Designing a minibinder against MazF

The target is MazF, a bacterial protein annotated as a transcriptional modulator of MazE/toxin.

Target sequence: MSLPYHPKQGAIVICDFKGFVPPEMVKRRPAVIVSPRMRKREGLCTIVPLSTTPPKDIEAYHYKLFIDPVLPEPYNAEFHWVKADMVYTVSLDRLYLPFCGKDQGKRMYDKRIISRDDLVNIQQCILAGLGINA

Starting binder sequence: SQLEETYRMIASVIREFGLDPAELEAAYERLSRSGDENAAGERLVDAFYEHQIPRLSRAGLRKLLRLAIDAHQESDEWYPGYVDLIMAVHEQLQ

Predicted starting complex, target first:
């Protein structure tokens, strides 16, 4: 079920990119929330996607994010590359918390927020992807 | 505290919709002495989930969901207890 609320900056979510066009993301991918909630912008969230595939050429807009403990399958790698050149503003209807299975019939979710240092580094990578010196 | 605010949210809706909050109140008082506010918040939502969420009307669940979302979205601090409450109530409404 999609999120009924705006996640905090730095939250790790799953984004369903169904309906996008390659070379855009087109599958479910982990992503980081990079925008705060804006009271006059209802139902939208700005994100950057994660990938476990290393870039062929590491650029200033790439950030190697360490995730420990790992996210639930199928996203259970220790390292994810943040593609901060791929900034998306999407509907909350595309966003989900990572599902961690059931405990006594209750659905469990990964609710983590990345560190402040990681968030700042990702934001700097976004600026680099926009051609802004930081 | 955000634990106290979570308790007051749940208890106010429970009372408004004709349920007895006594078990939740007892759980809150034990948990408020524990010293670990994130774990206490999670356990408080678990107590609510097991004993009272199946009995609360859909109108009560919708009111509680709105209150929890507003608390989460208006807080400057990260508190996982609001997300626990949001997801438990939202799941029940599905």
């Amino acid at each position: 079920m999609s999120l009924p609320y705006h996640p905090k900056q730095g939250a790790i979510v799953i984004c369903d990119f169904k309906g996008f066009v390659p070379p855009e993301m087109v599958k479910r991918r982990p992503a980081v929330i990079v925008s705060p909630r804006m009271r006059k912008r209802e139902g939208l969230c700005t994100i950057v996607p994660l990938s476990t595939t290393p870039p062929k050429d590491i650029e200033a807009y790439h950030y190697k994010l360490f995730i420990d403990p790992v996210l639930p399958e199928p996203y259970n790698a220790e390292f994810h590359w943040v593609k901060a050149d791929m900034v998306y503003t999407v509907s909350l209807d595309r966003l989900y918390l990572p599902f961690c299975g059931k405990d006594q019939g209750k659905r469990m979710y990964d609710k983590r927020i990345i560190s402040r240092d990681d968030l700042v580094n990702i934001q700097q990578c976004i600026l680099a992807g926009l051609g802004i010196n930081a | 505290s955000q634990l106290e605010e979570t308790y007051r949210m749940i208890a106010s809706v429970i009372r408004e919709f004709g349920l007895d909050p006594a078990e939740l109140e007892a759980a809150y008082e034990r948990l408020s002495r524990s010293g670990d506010e994130n774990a206490a918040g999670e356990r408080l939502v678990d107590a609510f989930y097991e004993h009272q969420i199946p009995r609360l009307s859909r109108a009560g669940l919708r009111k509680l969901l709105r209150l929890a979302i507003d608390a989460h979205q208006e807080s400057d601090e990260w508190y996982p207890g609001y997300v626990d409450l949001i997801m438990a109530v939202h799941e029940q409404l599905q």

All structures are computed, and changes in binding are judged by a prediction model's score for the interface rather than by experiment.

Round 1 makes M87A in helix 5 of the binder, and the mutant scores level with the parent sequence. Methionine packs against target L97 and Y109, while the shorter alanine reaches only Y109. Elsewhere, a few contacts with target Y5 and H6 disappear, and new ones form with G105 and K111. These shifts may offset one another, and the full length of methionine seems dispensable here. The mutation is not kept.

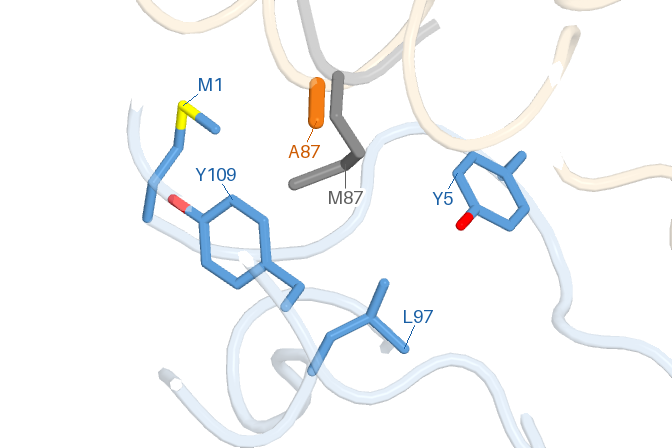
M87A, with the old side chain in gray, the new one in orange, and target M1, Y5, L97 and Y109 in blue. Only one of the repeated predictions is pictured each time, with dashes for its possible hydrogen bonds; a bond that most other predictions lack is treated as absent in the text.

Round 2 tries H90T, also in helix 5, and predicted affinity falls. Threonine still lies against target M1 and P4, and M1 merely trades its contact with binder E91 for one with M87. The contacts alone do not explain the drop, though a small branched side chain may cover this part of the target less well than a flat ring. H90 stays.

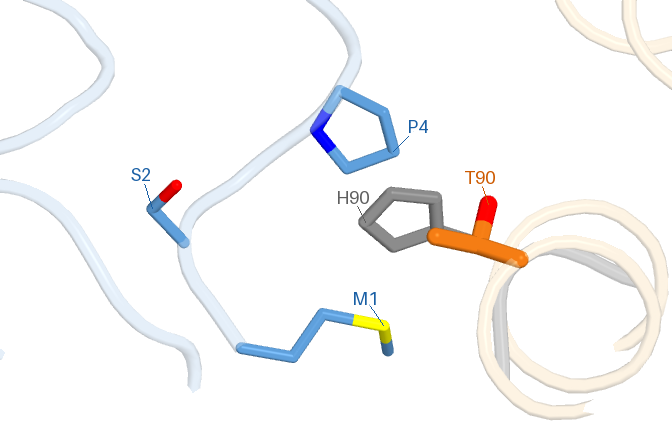
H90T beside target M1, S2 and P4.

Round 3 combines N38P in helix 3 with W78P in the loop between helices 4 and 5. The score is essentially unchanged. Binder position 38 has no lasting contact with the target as either residue. At 78, tryptophan rests on target K8, K111 and I113, and proline retains only I113, which suggests that the large ring adds little by touching the two lysines. Neither mutation is carried forward.

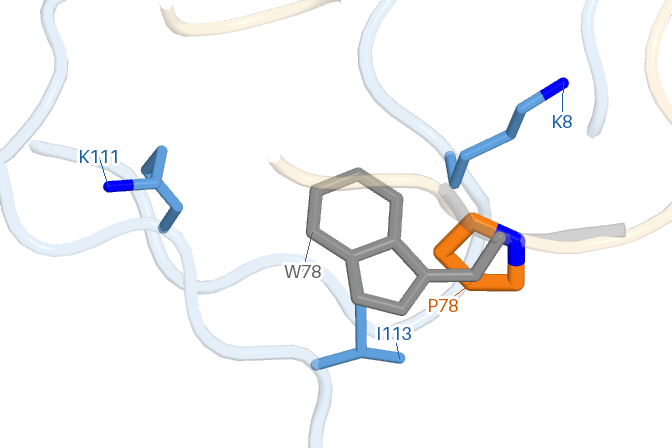
W78P with target K8, K111 and I113.

In round 4, the binder receives E77L in that same loop and D84F in helix 5, and it scores far below the parent sequence. E77 only grazes target K8, and leucine makes no stable contact. Phenylalanine at 84 still packs against target K111 but cannot replace the aspartate's salt bridge. Binder Q73 also loses its hydrogen bond to the backbone of target H6. The missing charge pair is a plausible cause, but the two mutations are not separated, and both are discarded.

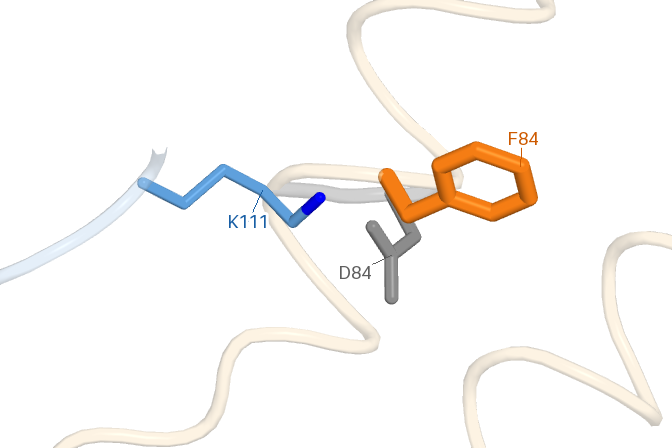
D84F next to target K111.

Round 5 shortens an acidic side chain in helix 3 with E42D, which is inferior by the score. Glutamate makes only a marginal contact with target M108, and aspartate makes equally marginal ones with K106 and K111, so there is no clear lost interaction to blame. Binder E42 does form a salt bridge with target K111 in the round 1 model, so its extra reach may be useful. It is retained.

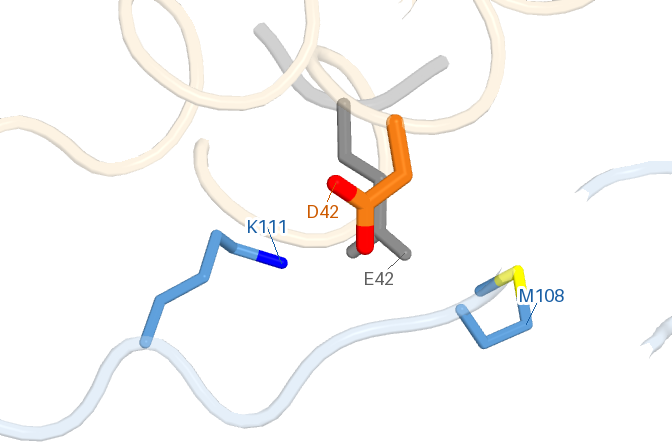
E42D with target M108 and K111.

Round 6 pairs Q73D in helix 4 with W78L in the following loop, and predicted affinity rises. Glutamine packs against target Y5 and R37 and hydrogen-bonds to the backbone of H6. Aspartate gives up Y5 and H6 but stays against R37, where its negative charge now makes a salt bridge. Leucine at 78 keeps only the nonpolar contact with target I113, as proline did in round 3. The new salt bridge is an appealing explanation, although neither mutation is tested alone. Both enter the parent sequence.

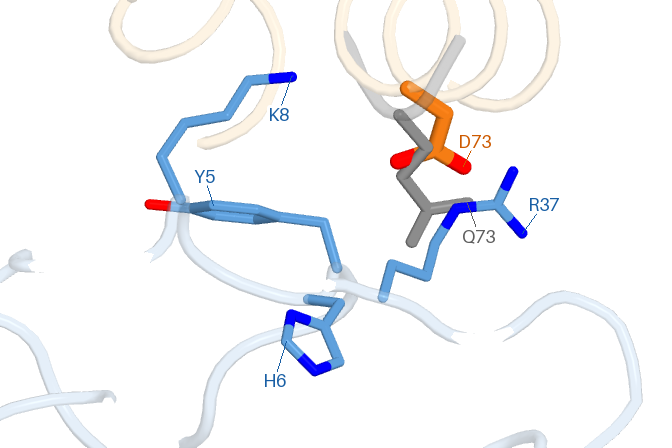
Q73D among target Y5, H6, K8 and R37.

Round 7 introduces Y49K in helix 3 together with D73L, and the result is far inferior by the score. In the parent sequence, binder Y49 packs against target K106 and hydrogen-bonds to the backbone of G105, while D73 pairs with R37. The mutant cannot be placed reliably on the target, so its contacts are unknown. Putting a lysine beside a lysine and removing an arginine's acidic partner could each be costly. Both mutations are dropped.

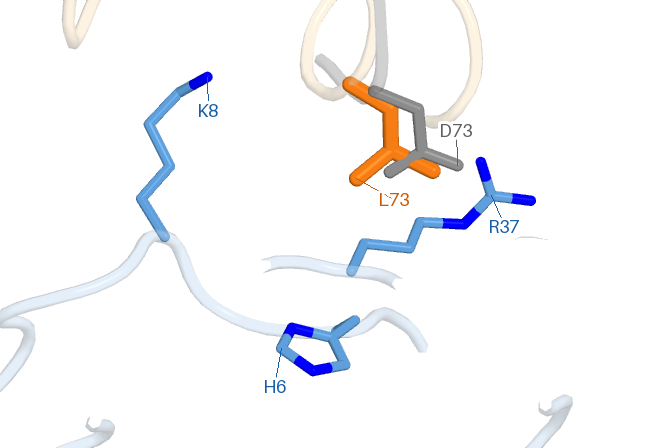
D73L with target H6, K8 and R37.

Round 8 returns to helix 5 with M87Y, and predicted affinity falls sharply. Methionine in the current parent sequence touches target L3, L97 and Y109. Tyrosine keeps the latter two and exchanges L3 for M1 and Y5, but packing is lost elsewhere, between binder Y49, I69 and D84 and target K106, Y5 and K111, respectively. Since alanine was tolerated, the likely problem is a bulky, rigid ring that keeps the surrounding surfaces from settling together. M87 remains.

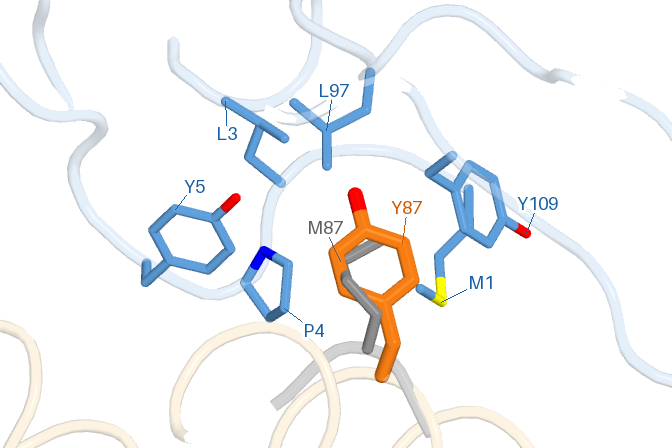
M87Y surrounded by target M1, L3, P4, Y5, L97 and Y109.

Round 9 changes two helix 5 residues, D84S and M87N, and scores below the parent sequence. Serine loses the salt bridge to target K111 and hardly reaches that residue. Asparagine replaces methionine's packing with glancing contacts to target M1, Y5, L97, Y109 and K111, and binder V83 loses touch with Y5. Either the missing charge or a polar amide on a largely nonpolar patch could be responsible. Neither mutation is adopted.

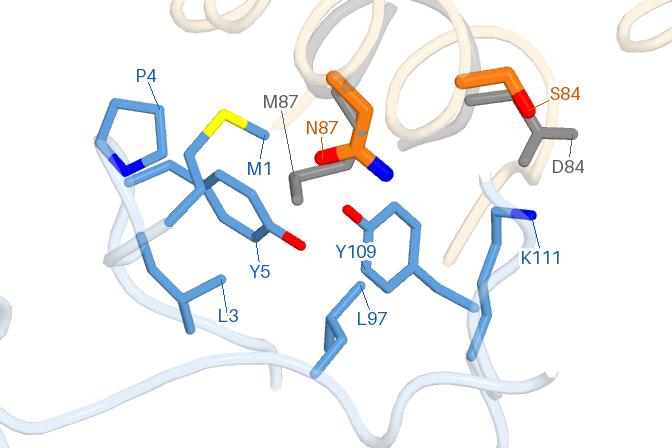
D84S and M87N with nearby target residues, including L3, L97, Y109 and K111.

Round 10 tests V83Y, again in helix 5, and it scores far below the parent sequence. Valine sits against both target Y5 and K111, whereas the tyrosine mutant yields no trustworthy arrangement of the complex. A space that suits a compact hydrophobic residue probably cannot hold a phenol ring, so V83 is left in place.

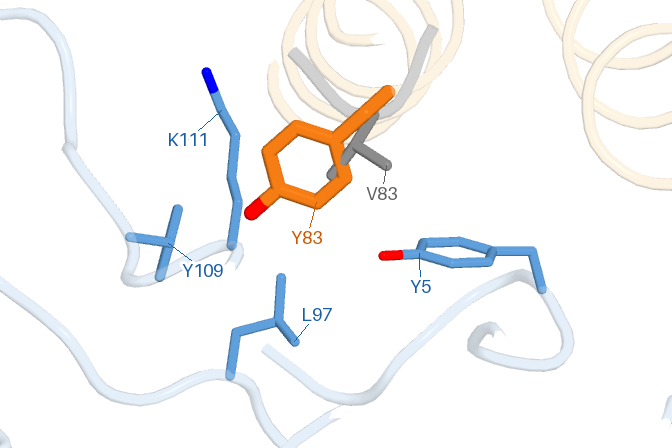
V83Y with target Y5, L97, Y109 and K111.

Round 11 makes L3F in helix 1 of the binder, which is superior by the score. Neither leucine nor phenylalanine has a persistent contact with the target, so the interface offers no explanation. The larger side chain might alter packing within the binder, but that is conjecture. L3F joins the parent sequence.

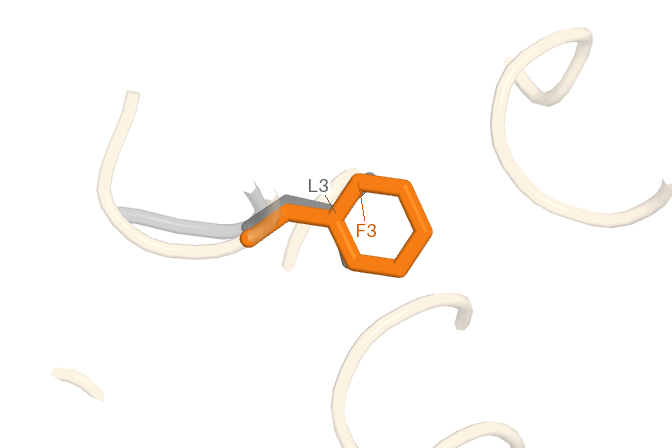
Binder mutation L3F, with no target residue near enough to draw.

With I69F in helix 4, round 12 brings a large fall in predicted affinity. Phenylalanine packs against target P4 and Y5 just as isoleucine does, but the contacts of helix 5 are rearranged. Binder I86 loses P4, M87 moves from target L3 to P4, and H90 loses a hydrogen bond to the backbone of S2. The ring appears to disturb the fit around the target's N-terminal segment, even while keeping the same partners. The mutation is rejected.

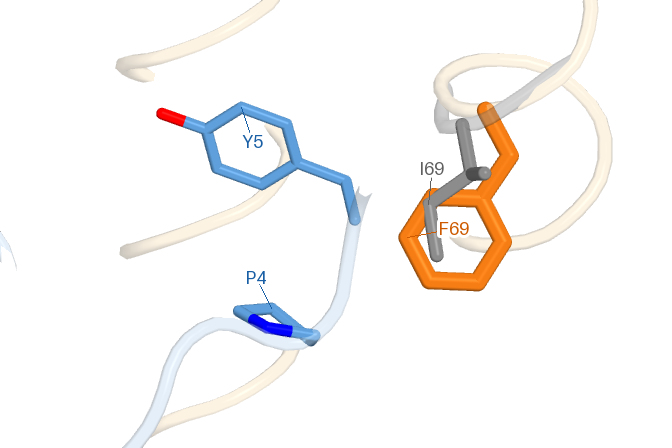
I69F against target P4 and Y5.

Round 13 applies Y49D and I69D, and the pair is far inferior by the score. Aspartate at 49 only brushes target K106, where tyrosine packs against it. Aspartate at 69 leaves target P4 and Y5 for a salt bridge with R37. Binder D73 loses R37 and pairs with R39 instead, as does D70, while M87 loses target L3. The added salt bridges apparently do not make up for the lost hydrophobic packing, though the cost cannot be divided between the two mutations. Neither is kept.

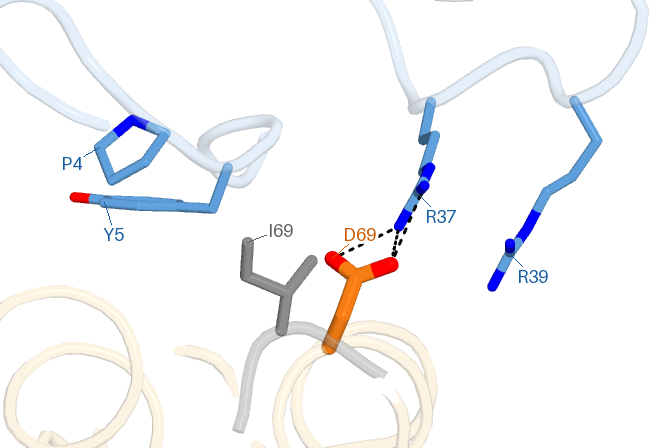
I69D with target P4, Y5, R37 and R39.

In round 14, H72L in helix 4 makes predicted affinity fall steeply. Histidine packs against target Y5 and K8, and its backbone hydrogen-bonds to K8. Leucine holds on to Y5 alone. Because leucine has the same backbone, the lost bond suggests that the polar histidine ring helps position this end of the helix. H72 is preserved.

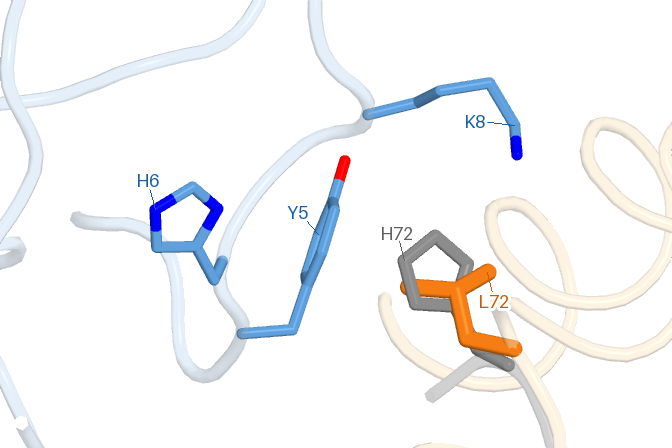
H72L near target Y5, H6 and K8.

Round 15 places A71R in helix 4 and scores about the same as the parent sequence. Although it is next to binder H72, this position does not engage the target steadily as either alanine or arginine, which probably explains why so different a side chain is tolerated. The mutation is not carried forward.

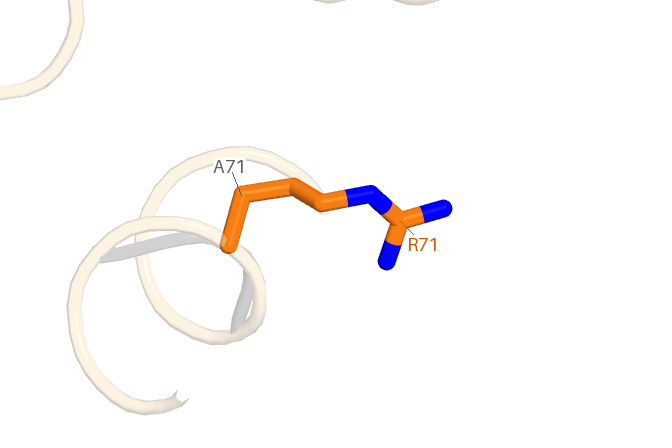
A71R, with no target residue within drawing range.

Round 16 tries L65Q, further back along helix 4, and it scores above the parent sequence. Leucine has no regular contact with the target, and glutamine just reaches target P4. Elsewhere, binder D84 gains a salt bridge with target K106. The contact with P4 is so light that an indirect benefit, through a small shift in how the binder sits, seems more likely. L65Q becomes part of the parent sequence.

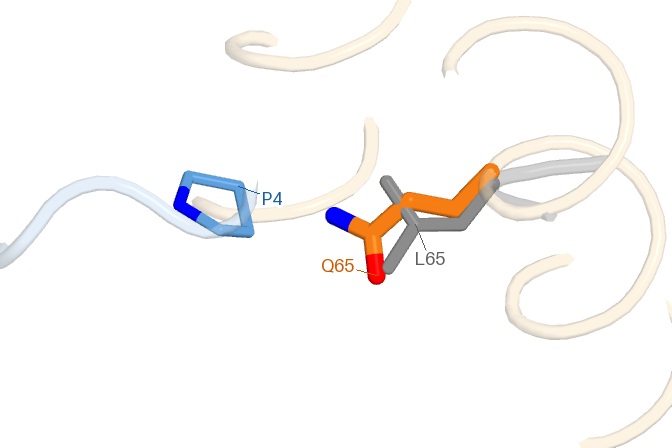
L65Q near target P4.

Round 17 makes D73Y, and predicted affinity falls by a wide margin. Tyrosine packs against target H6 and R37 and hydrogen-bonds to the H6 backbone, but it cannot form aspartate's salt bridge with R37. Binder H72 loses its own hydrogen bond to H6, and D84 loses its bridge to K106. Both the missing charge and the added bulk may contribute, and D73 stays.

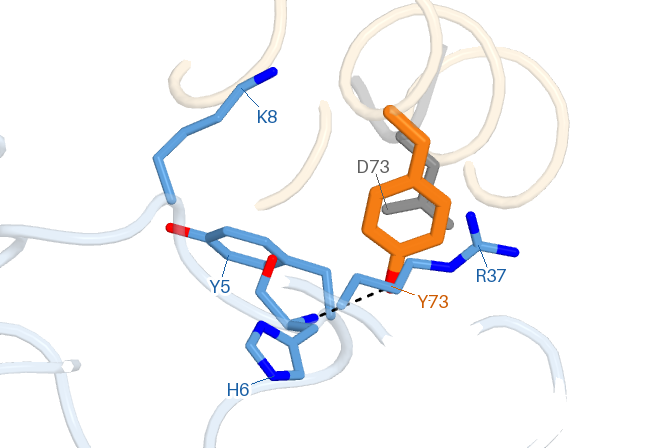
D73Y with target Y5, H6, K8 and R37.

The best design carries L3F, L65Q, Q73D and W78L. It scores far above the starting binder, and its interface is predicted with confidence.

Final binder sequence: SQFEETYRMIASVIREFGLDPAELEAAYERLSRSGDENAAGERLVDAFYEHQIPRLSRAGLRKLQRLAIDAHDESDELYPGYVDLIMAVHEQLQ

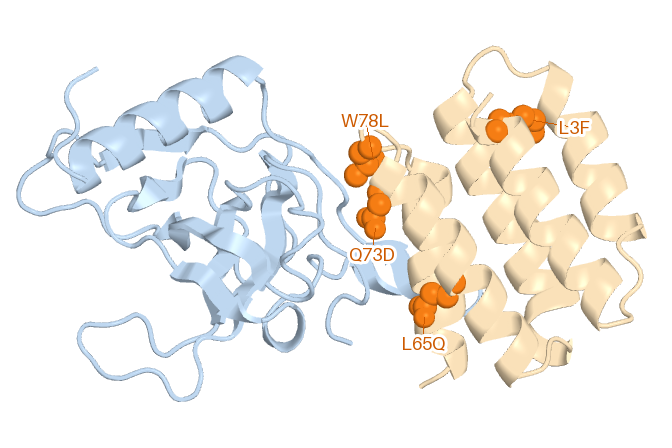
The final complex, with the target in pale blue, the binder in pale orange, and side chains that differ from the start as orange spheres.

The predictions favor a binder that fits closely around the target's N-terminal segment and nearby nonpolar patch. Binder I69 and I86 cover target P4 and Y5, V83 lies against K111, and M87 meets L3, L97 and Y109. Modest hydrophobic side chains suit these sites, and aromatic replacements at 69, 83 and 87 each score far lower. Histidine is preferred over the alternatives tried at 72 and 90, where it combines packing with hydrogen bonds to the backbone of target H6 and S2, respectively. Leucine is enough at 78 to cover target I113, and F3 and Q65 are favored despite little or no direct contact.

Around this center, the predictions favor acidic residues facing the target's basic ones: binder D73 with R37, D84 with K106 and K111, E42 with K111, and D46 with K106. Binder Y49 adds packing against target G105 and K106. The changes to avoid are crowding the center with larger rings, removing or shortening the acidic partners, and trading hydrophobic packing for extra charge.